User: The target is a PASTA domain-containing protein from Mycolicibacterium: MKKLLVAAMTVGMAVASSSTAAAEPSWTMPNLVGMDLQGAQDAIQSLTRGAVWFSGSTDLTGKGRAQIIDRNWQVCTSTPAAGATITTSTAVRFGVVRDTEKCP

The starting binder is a nanobody: QVQLQESGGGLVQPGGSLRLSCAASGFLSSLKKLRWYRQAPGEEREFVAFIWTDDGDTNYADSVKGRFTISRDNGKNTLYLQMNSLKPEDTAVYFCVAIDDDGDQSWGQGTQVTVSS

Folding the sequences together gives this model.
């Protein structure tokens, strides 16, 4: 009894294991430049299965316009950039202009 | 309002080529940008390419750059997507989208492209 416990136990316990030193999940940031903002935000949610449910956006023209209808905005940049690692603690943000405007 | 109809989809072997067409009708003088999207079953839609109607400037998704070419027929209301070196990953329904000066979008019905051996 005791022994088995111990070994494992060790359990580890495996413990440890237990806690599943679960490496925090991570993903590779896709290249979403050219997408509409709604599609880009949906892609992040789908990629991460909802673990990154929030992604922000900023009007790159400096006009401070709010992105009320996300599909009317075009992604020009992302933070982090495509190829970077993102985790559940990453602040994902898109730099956008209106879908009728060219990226700066 | 603009109506869009895609055509040219089909079944093709890997390495093959297809040319998609998108015929536009209606109020065309206010179109600002034309875009191709694609969507595979169970996936979110993916940007493929777009072209600005004023200067013909283009943009491509990295996954298709060098293999696909977006273009317009001069003096006609047709958007094209030439797809070369097709891969199984290109299998999807392809949609053309027109964006007018006000930012309003018109979507076609889609055309199926299947790349399979």
């Amino acid at each position: 009894m005791k022994k088995l416990l111990v070994a494992a136990m060790t359990v580890g316990m495996a413990v440890a294991s237990s806690s599943t030193a679960a490496a925090e999940p991570s993903w590779t940031m896709p290249n979403l430049v050219g997408m509409d903002l709604q599609g880009a935000q949906d892609a992040i949610q789908s990629l991460t299965r909802g673990a990154v449910w929030f992604s922000g956006s900023t009007d790159l023209t400096g006009k401070g316009r709010a992105q009320i209808i996300d599909r009317n905005w075009q992604v020009c940049t992302s933070t982090p950039a495509a190829g970077a690692t993102i985790t559940t603690s990453t602040a994902v943000r898109f730099g956008v202009v209106r879908d009728t405007e060219k990226c700066p | 309002q603009v109506q869009l109809q895609e055509s040219g989809g089909g079944l093709v072997q890997p390495g093959g080529s297809l040319r998609l067409s998108c015929a536009a009708s209606g109020f065309l003088s206010s179109l600002k940008k034309l875009r191709w999207y694609r969507q595979a079953p169970g996936e979110e839609r993916e940007f493929v390419a777009f072209i600005w109607t004023d200067d013909g400037d283009t943009n491509y998704a990295d996954s298709v750059k060098g293999r696909f070419t977006i273009s317009r027929d001069n003096g006609k209301n047709t958007l094209y997507l030439q797809m070369n070196s097709l891969k199984p990953e290109d299998t999807a329904v392809y949609f053309c989208v027109a964006i007018d000066d006000d930012g309003d979008q018109s979507w076609g019905q889609g055309t199926q492209v299947t790349v399979s051996s």

How does it sit?

Model: All structures and binding effects here are computed, with no experimental measurements behind them. Numbering runs sequentially along each chain.

The binder's CDR1 residues K33 and R35 form salt bridges with target D99. In CDR2, W52 lies against target T100, E101 and K102, and D55 pairs with that lysine. Framework residues Y37, R45 and F47 cover target G34, M35 and D36. Each trial is compared with the parent sequence, the best design so far.

User: After W52Y/D57F/D100Y, does the binder bind more or less avidly?

Model: Far less avidly, it seems, with no reliable pose predicted. Shrinking W52 may weaken its packing on the target loop, but the other changes, which remove acids near target K102 and T100, could share the blame.

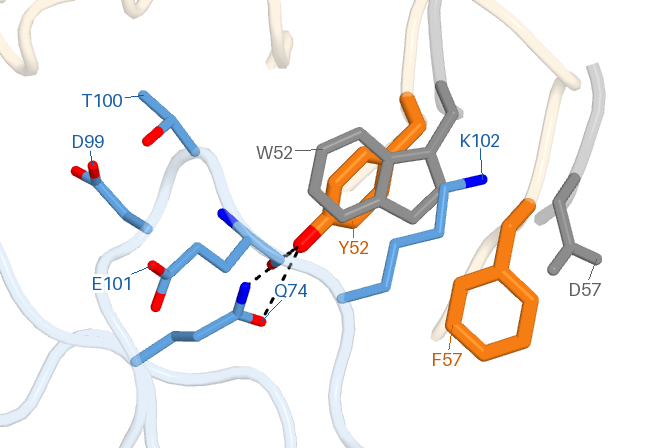
W52Y and D57F near target T100, E101 and K102, with old side chains gray, new ones orange and target residues blue. Here and below, any dashes link polar atoms that lie close in one sampled model; only those that persist from model to model count as bonds in the text.

User: Say whether L31A/K33Y/D55G raises binding.

Model: It doesn't; predicted binding falls sharply, and the binder's placement becomes uncertain. Binder L31 has no steady contact, but K33 bonds to target Q74 and D99, and D55 to K102. Losing both charges plausibly removes anchors.

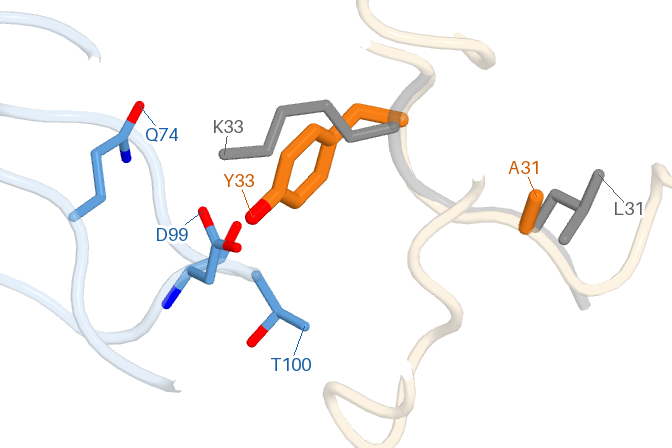
K33Y and L31A overlaid on the earlier pose, near target Q74, D99 and T100.

User: Does K32E/F50K/D57I reduce affinity?

Model: Yes, predicted affinity drops steeply, with no convincing complex. K32E reverses a charge beside target T100, near acidic residues, while F50K puts a charge where a CDR2 ring grazes target G34 and Q74. Neither can be separated from D57I.

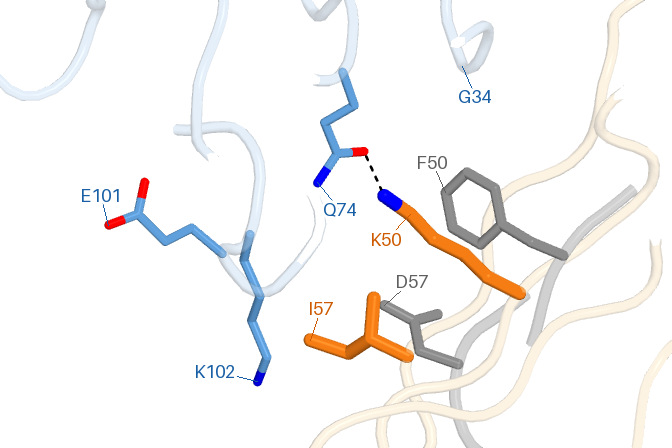
F50K and D57I near target G34, Q74 and K102.

User: Imagine a version differing only by K32N/R35K/Q105V. How would its affinity compare?

Model: Much lower in the prediction, which finds no settled pose. Lysine keeps binder R35's charge but may fit target D99 less well. The other changes alter packing on target T100 and remove hydrogen bonding to R71 and D99, so the cause is unresolved.

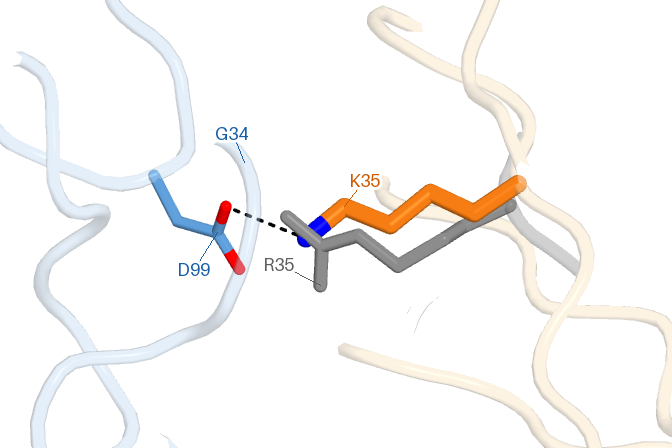
R35K near target G34 and D99.

User: Where does D57V land relative to the parent sequence?

Model: Below it in predicted binding. Binder D57 only brushes target K102, and valine makes no lasting contact. An acid near that lysine probably helps even without a close pairing.

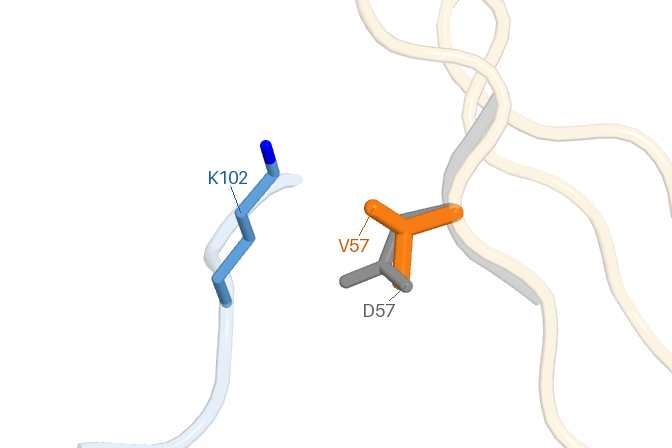
D57V near target K102.

User: Does F50P/W52R/D100E leave binding unchanged?

Model: No, computed binding plunges and the pose becomes unreliable. D100E is conservative, but proline may distort CDR2, and arginine replaces the binder's broad W52 ring with a positive charge near target K102. The effects aren't isolated.

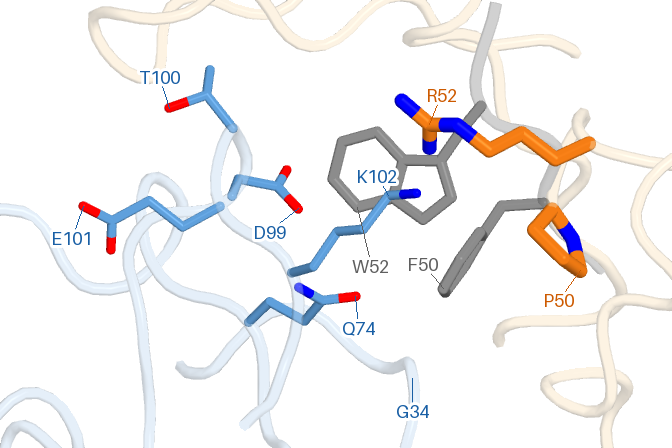
W52R and F50P overlaid on the earlier pose, near target Q74, T100 and K102.

User: With R35H, is binding more or less avid?

Model: Much less avid, the prediction suggests, and no dependable pose remains. Histidine is shorter and mostly uncharged, so it probably cannot replace arginine's salt bridge to target D99.

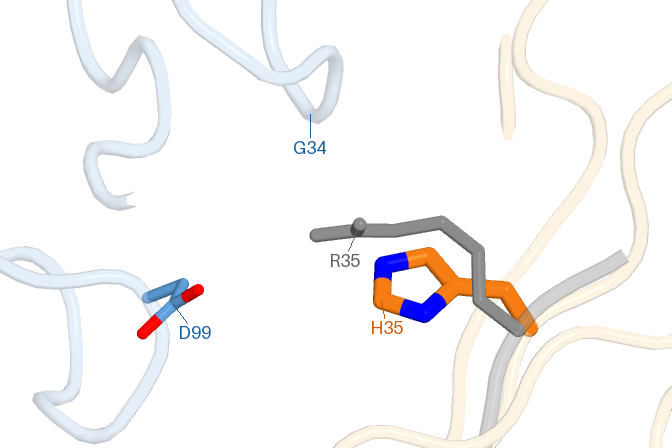
R35H beside target G34 and D99.

User: Say whether K32R raises binding.

Model: It doesn't; predicted binding is flat. Arginine keeps lysine's packing on target T100 and adds a hydrogen bond to its backbone, without evident benefit. The parent sequence stays.

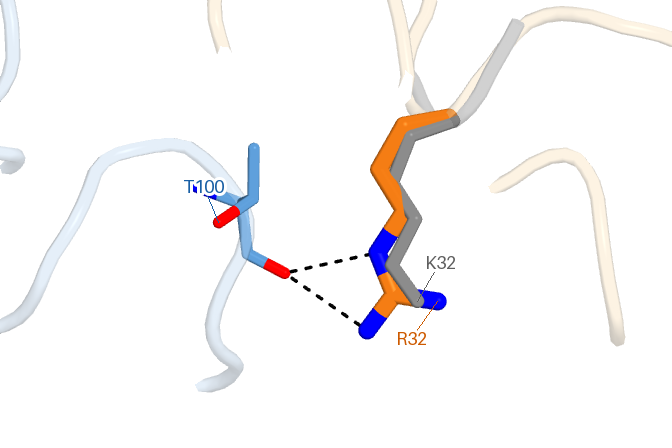
K32R beside target T100.

User: Does K32R/D100I/D101E reduce affinity?

Model: No, predicted affinity increases, and this becomes the parent sequence. All three positions only graze target T100, while binder R35 gains a hydrogen bond to target G34's backbone. Since K32R alone is neutral, the CDR3 changes probably contribute, perhaps by removing an acid near the target's acidic loop.

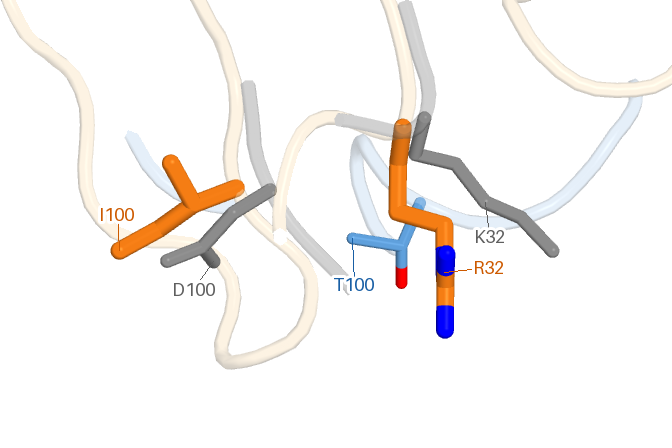
K32R and D100I near target T100.

User: Imagine the new parent sequence with only E101S. How would affinity compare?

Model: Comparable in the model, so the binder keeps E101. Both glutamate and serine merely skim target T100, suggesting this charge matters little.

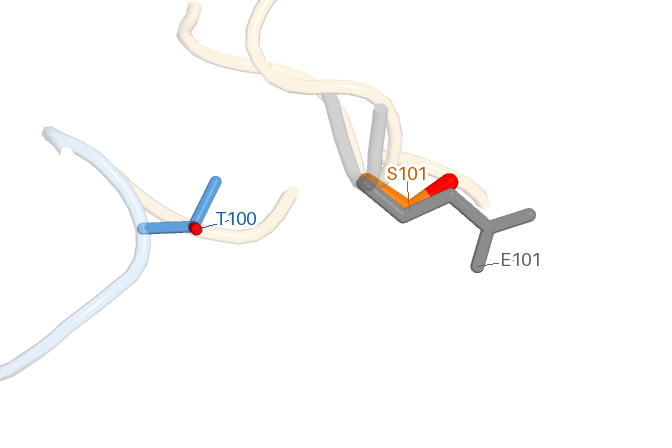
E101S near target T100.

User: Where does L31F/D54S/Q105V land?

Model: Above the parent sequence in predicted binding, so all three changes carry forward. Binder positions 31 and 54 have no steady contact before or after. Q105V gives up hydrogen bonding to target R71 and D99, and binder I99 stops packing on target D99. However, binder D102 in CDR3 gains a salt bridge to target R98, which may outweigh those losses. No single change can be credited.

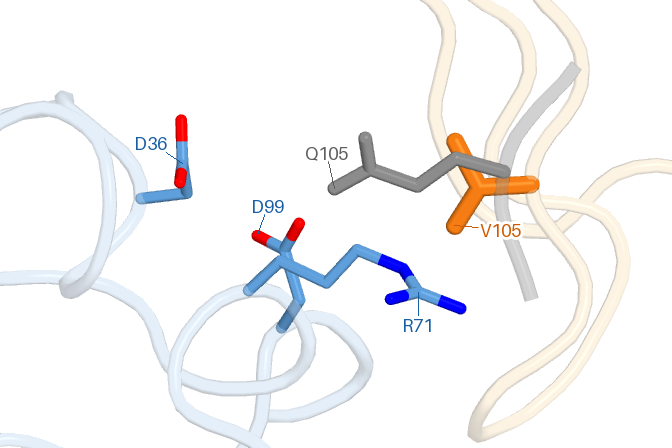
Q105V near target D36, R71 and D99.

User: Does D55S leave binding unchanged?

Model: No, predicted binding falls a long way, leaving no trustworthy pose. Serine is polar but uncharged, so the salt bridge from binder D55 to target K102 looks like an anchor.

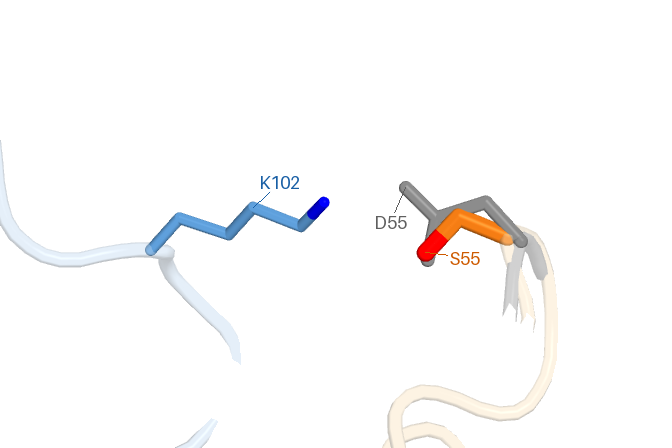
D55S overlaid on the earlier pose, beside target K102.

User: After R35H on this parent sequence, does it bind more or less avidly?

Model: Again far less avidly in the model, with its placement uncertain. Arginine now holds both target D99 and the G34 backbone, and the intervening gains apparently cannot compensate for its loss.

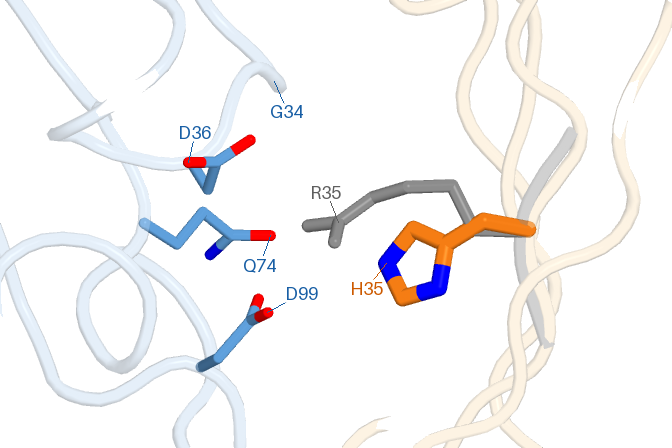
R35H overlaid on the earlier pose, near target G34, D36 and D99.

User: Say whether F50T/D55Q/E101G raises binding.

Model: It doesn't; it greatly lowers predicted binding, and no clear pose emerges. Binder F50 now rests on target Q74, and threonine offers less surface. Glutamine, like serine, lacks binder D55's charge, which may suffice to explain the result, though E101G could also loosen CDR3.

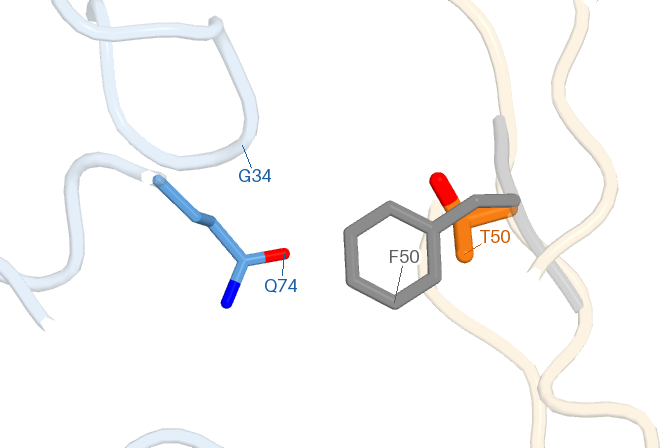
F50T overlaid on the earlier pose, near target G34 and Q74.

User: Does R32K/R35N/D102E reduce affinity?

Model: Yes, predicted affinity decreases greatly, although a pose survives. Binder K32 still packs on target T100, without the backbone bond, and E102 keeps the bridge to target R98. Binder N35, however, contacts nothing steadily. Binder K33 also loses its bridge to target D99, and F50 leaves target Q74, though binder I99 regains contact with D99. Given R35H, losing arginine 35 is the likeliest cause.

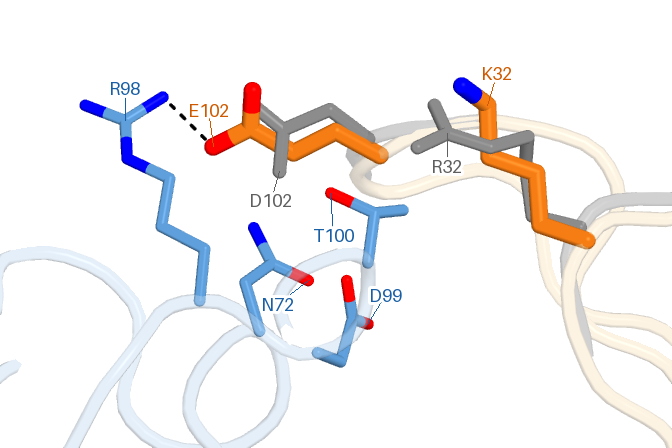
D102E and R32K near target R98, D99 and T100.

User: Imagine only K33S/D102S/G103V. How would affinity compare?

Model: Much lower, by prediction, with no credible complex. The serines remove the charges that pair with target D99 and R98, and valine adds bulk near target N72. Any of these could contribute.

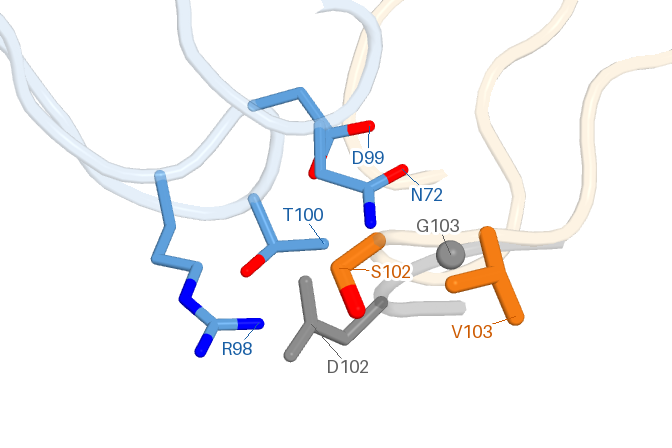
D102S and G103V near target N72, R98 and D99.

User: Where does D104L land?

Model: Above the parent sequence in computed binding, and it is kept. Neither side chain at this CDR3 position steadily touches the target, though binder R45 gains packing on target M35. The contacts don't clearly explain the gain; less negative charge might help.

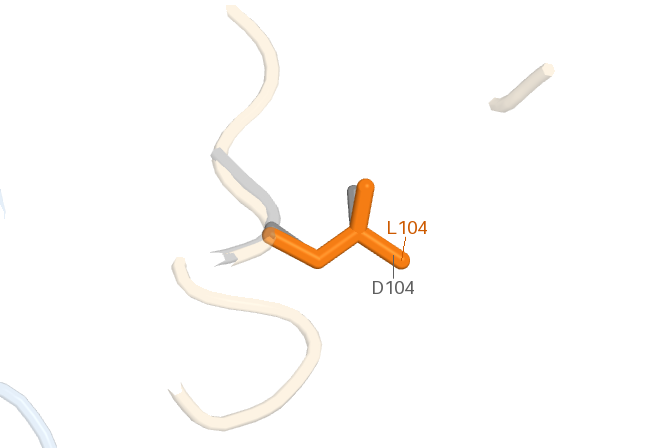
D104L, with no target residue close enough to be drawn.

User: Does R35F/D102M/G103Q leave binding unchanged?

Model: No, predicted binding drops heavily and the pose is unresolved. Hydrophobic side chains cannot recreate the salt bridges to target D99 and R98, and glutamine may crowd target N72. These effects remain entangled.

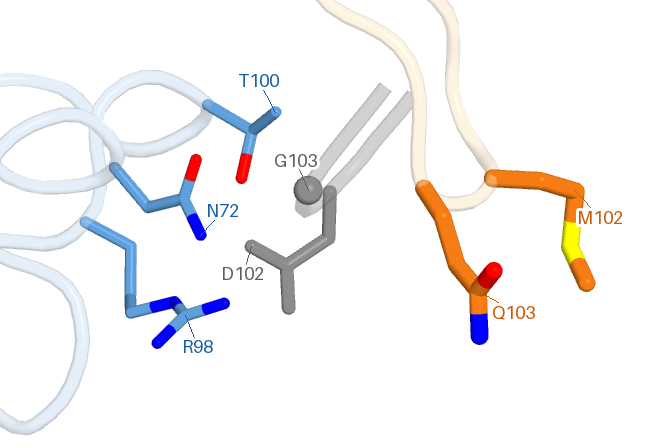
D102M and G103Q overlaid on the earlier pose, near target N72, R98 and T100.

User: Which design is best overall, and what does this target want?

Model: The best carries L31F/K32R/D54S/D100I/D101E/D104L/Q105V and is predicted to bind far better than the start, with a confidently modelled interface.

Its sequence is: QVQLQESGGGLVQPGGSLRLSCAASGFLSSFRKLRWYRQAPGEEREFVAFIWTSDGDTNYADSVKGRFTISRDNGKNTLYLQMNSLKPEDTAVYFCVAIIEDGLVSWGQGTQVTVSS

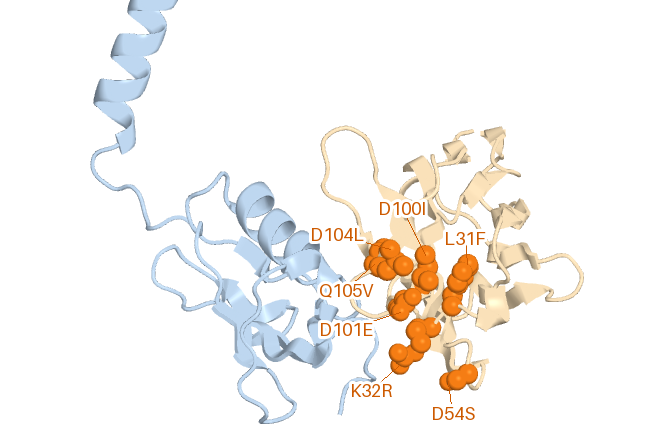
The final complex, with the target pale blue, the binder pale orange and side chains that differ from the start as orange spheres.

The predictions favor matched charges along target residues 98 to 102. Single changes give the clearest support to binder R35, facing target D99, and to binder D55 and D57, both paired with target K102 in the final model. Binder K33 against target D99 and an acid at binder 102 against target R98 also look valuable, though they change only in combinations.

Aromatic packing accompanies these pairs, with binder W52 on target T100 to K102 and F50 on target Q74. The framework's Y37, R45 and F47 hold target G34 to D36, but no trial tests them.

Binder positions 32 and 101 tolerate some variation, and the favored design has hydrophobic residues at 100, 104 and 105. The predictions argue against shortening or neutralizing binder R35, stripping the acids that face target K102, or trading several anchors at once.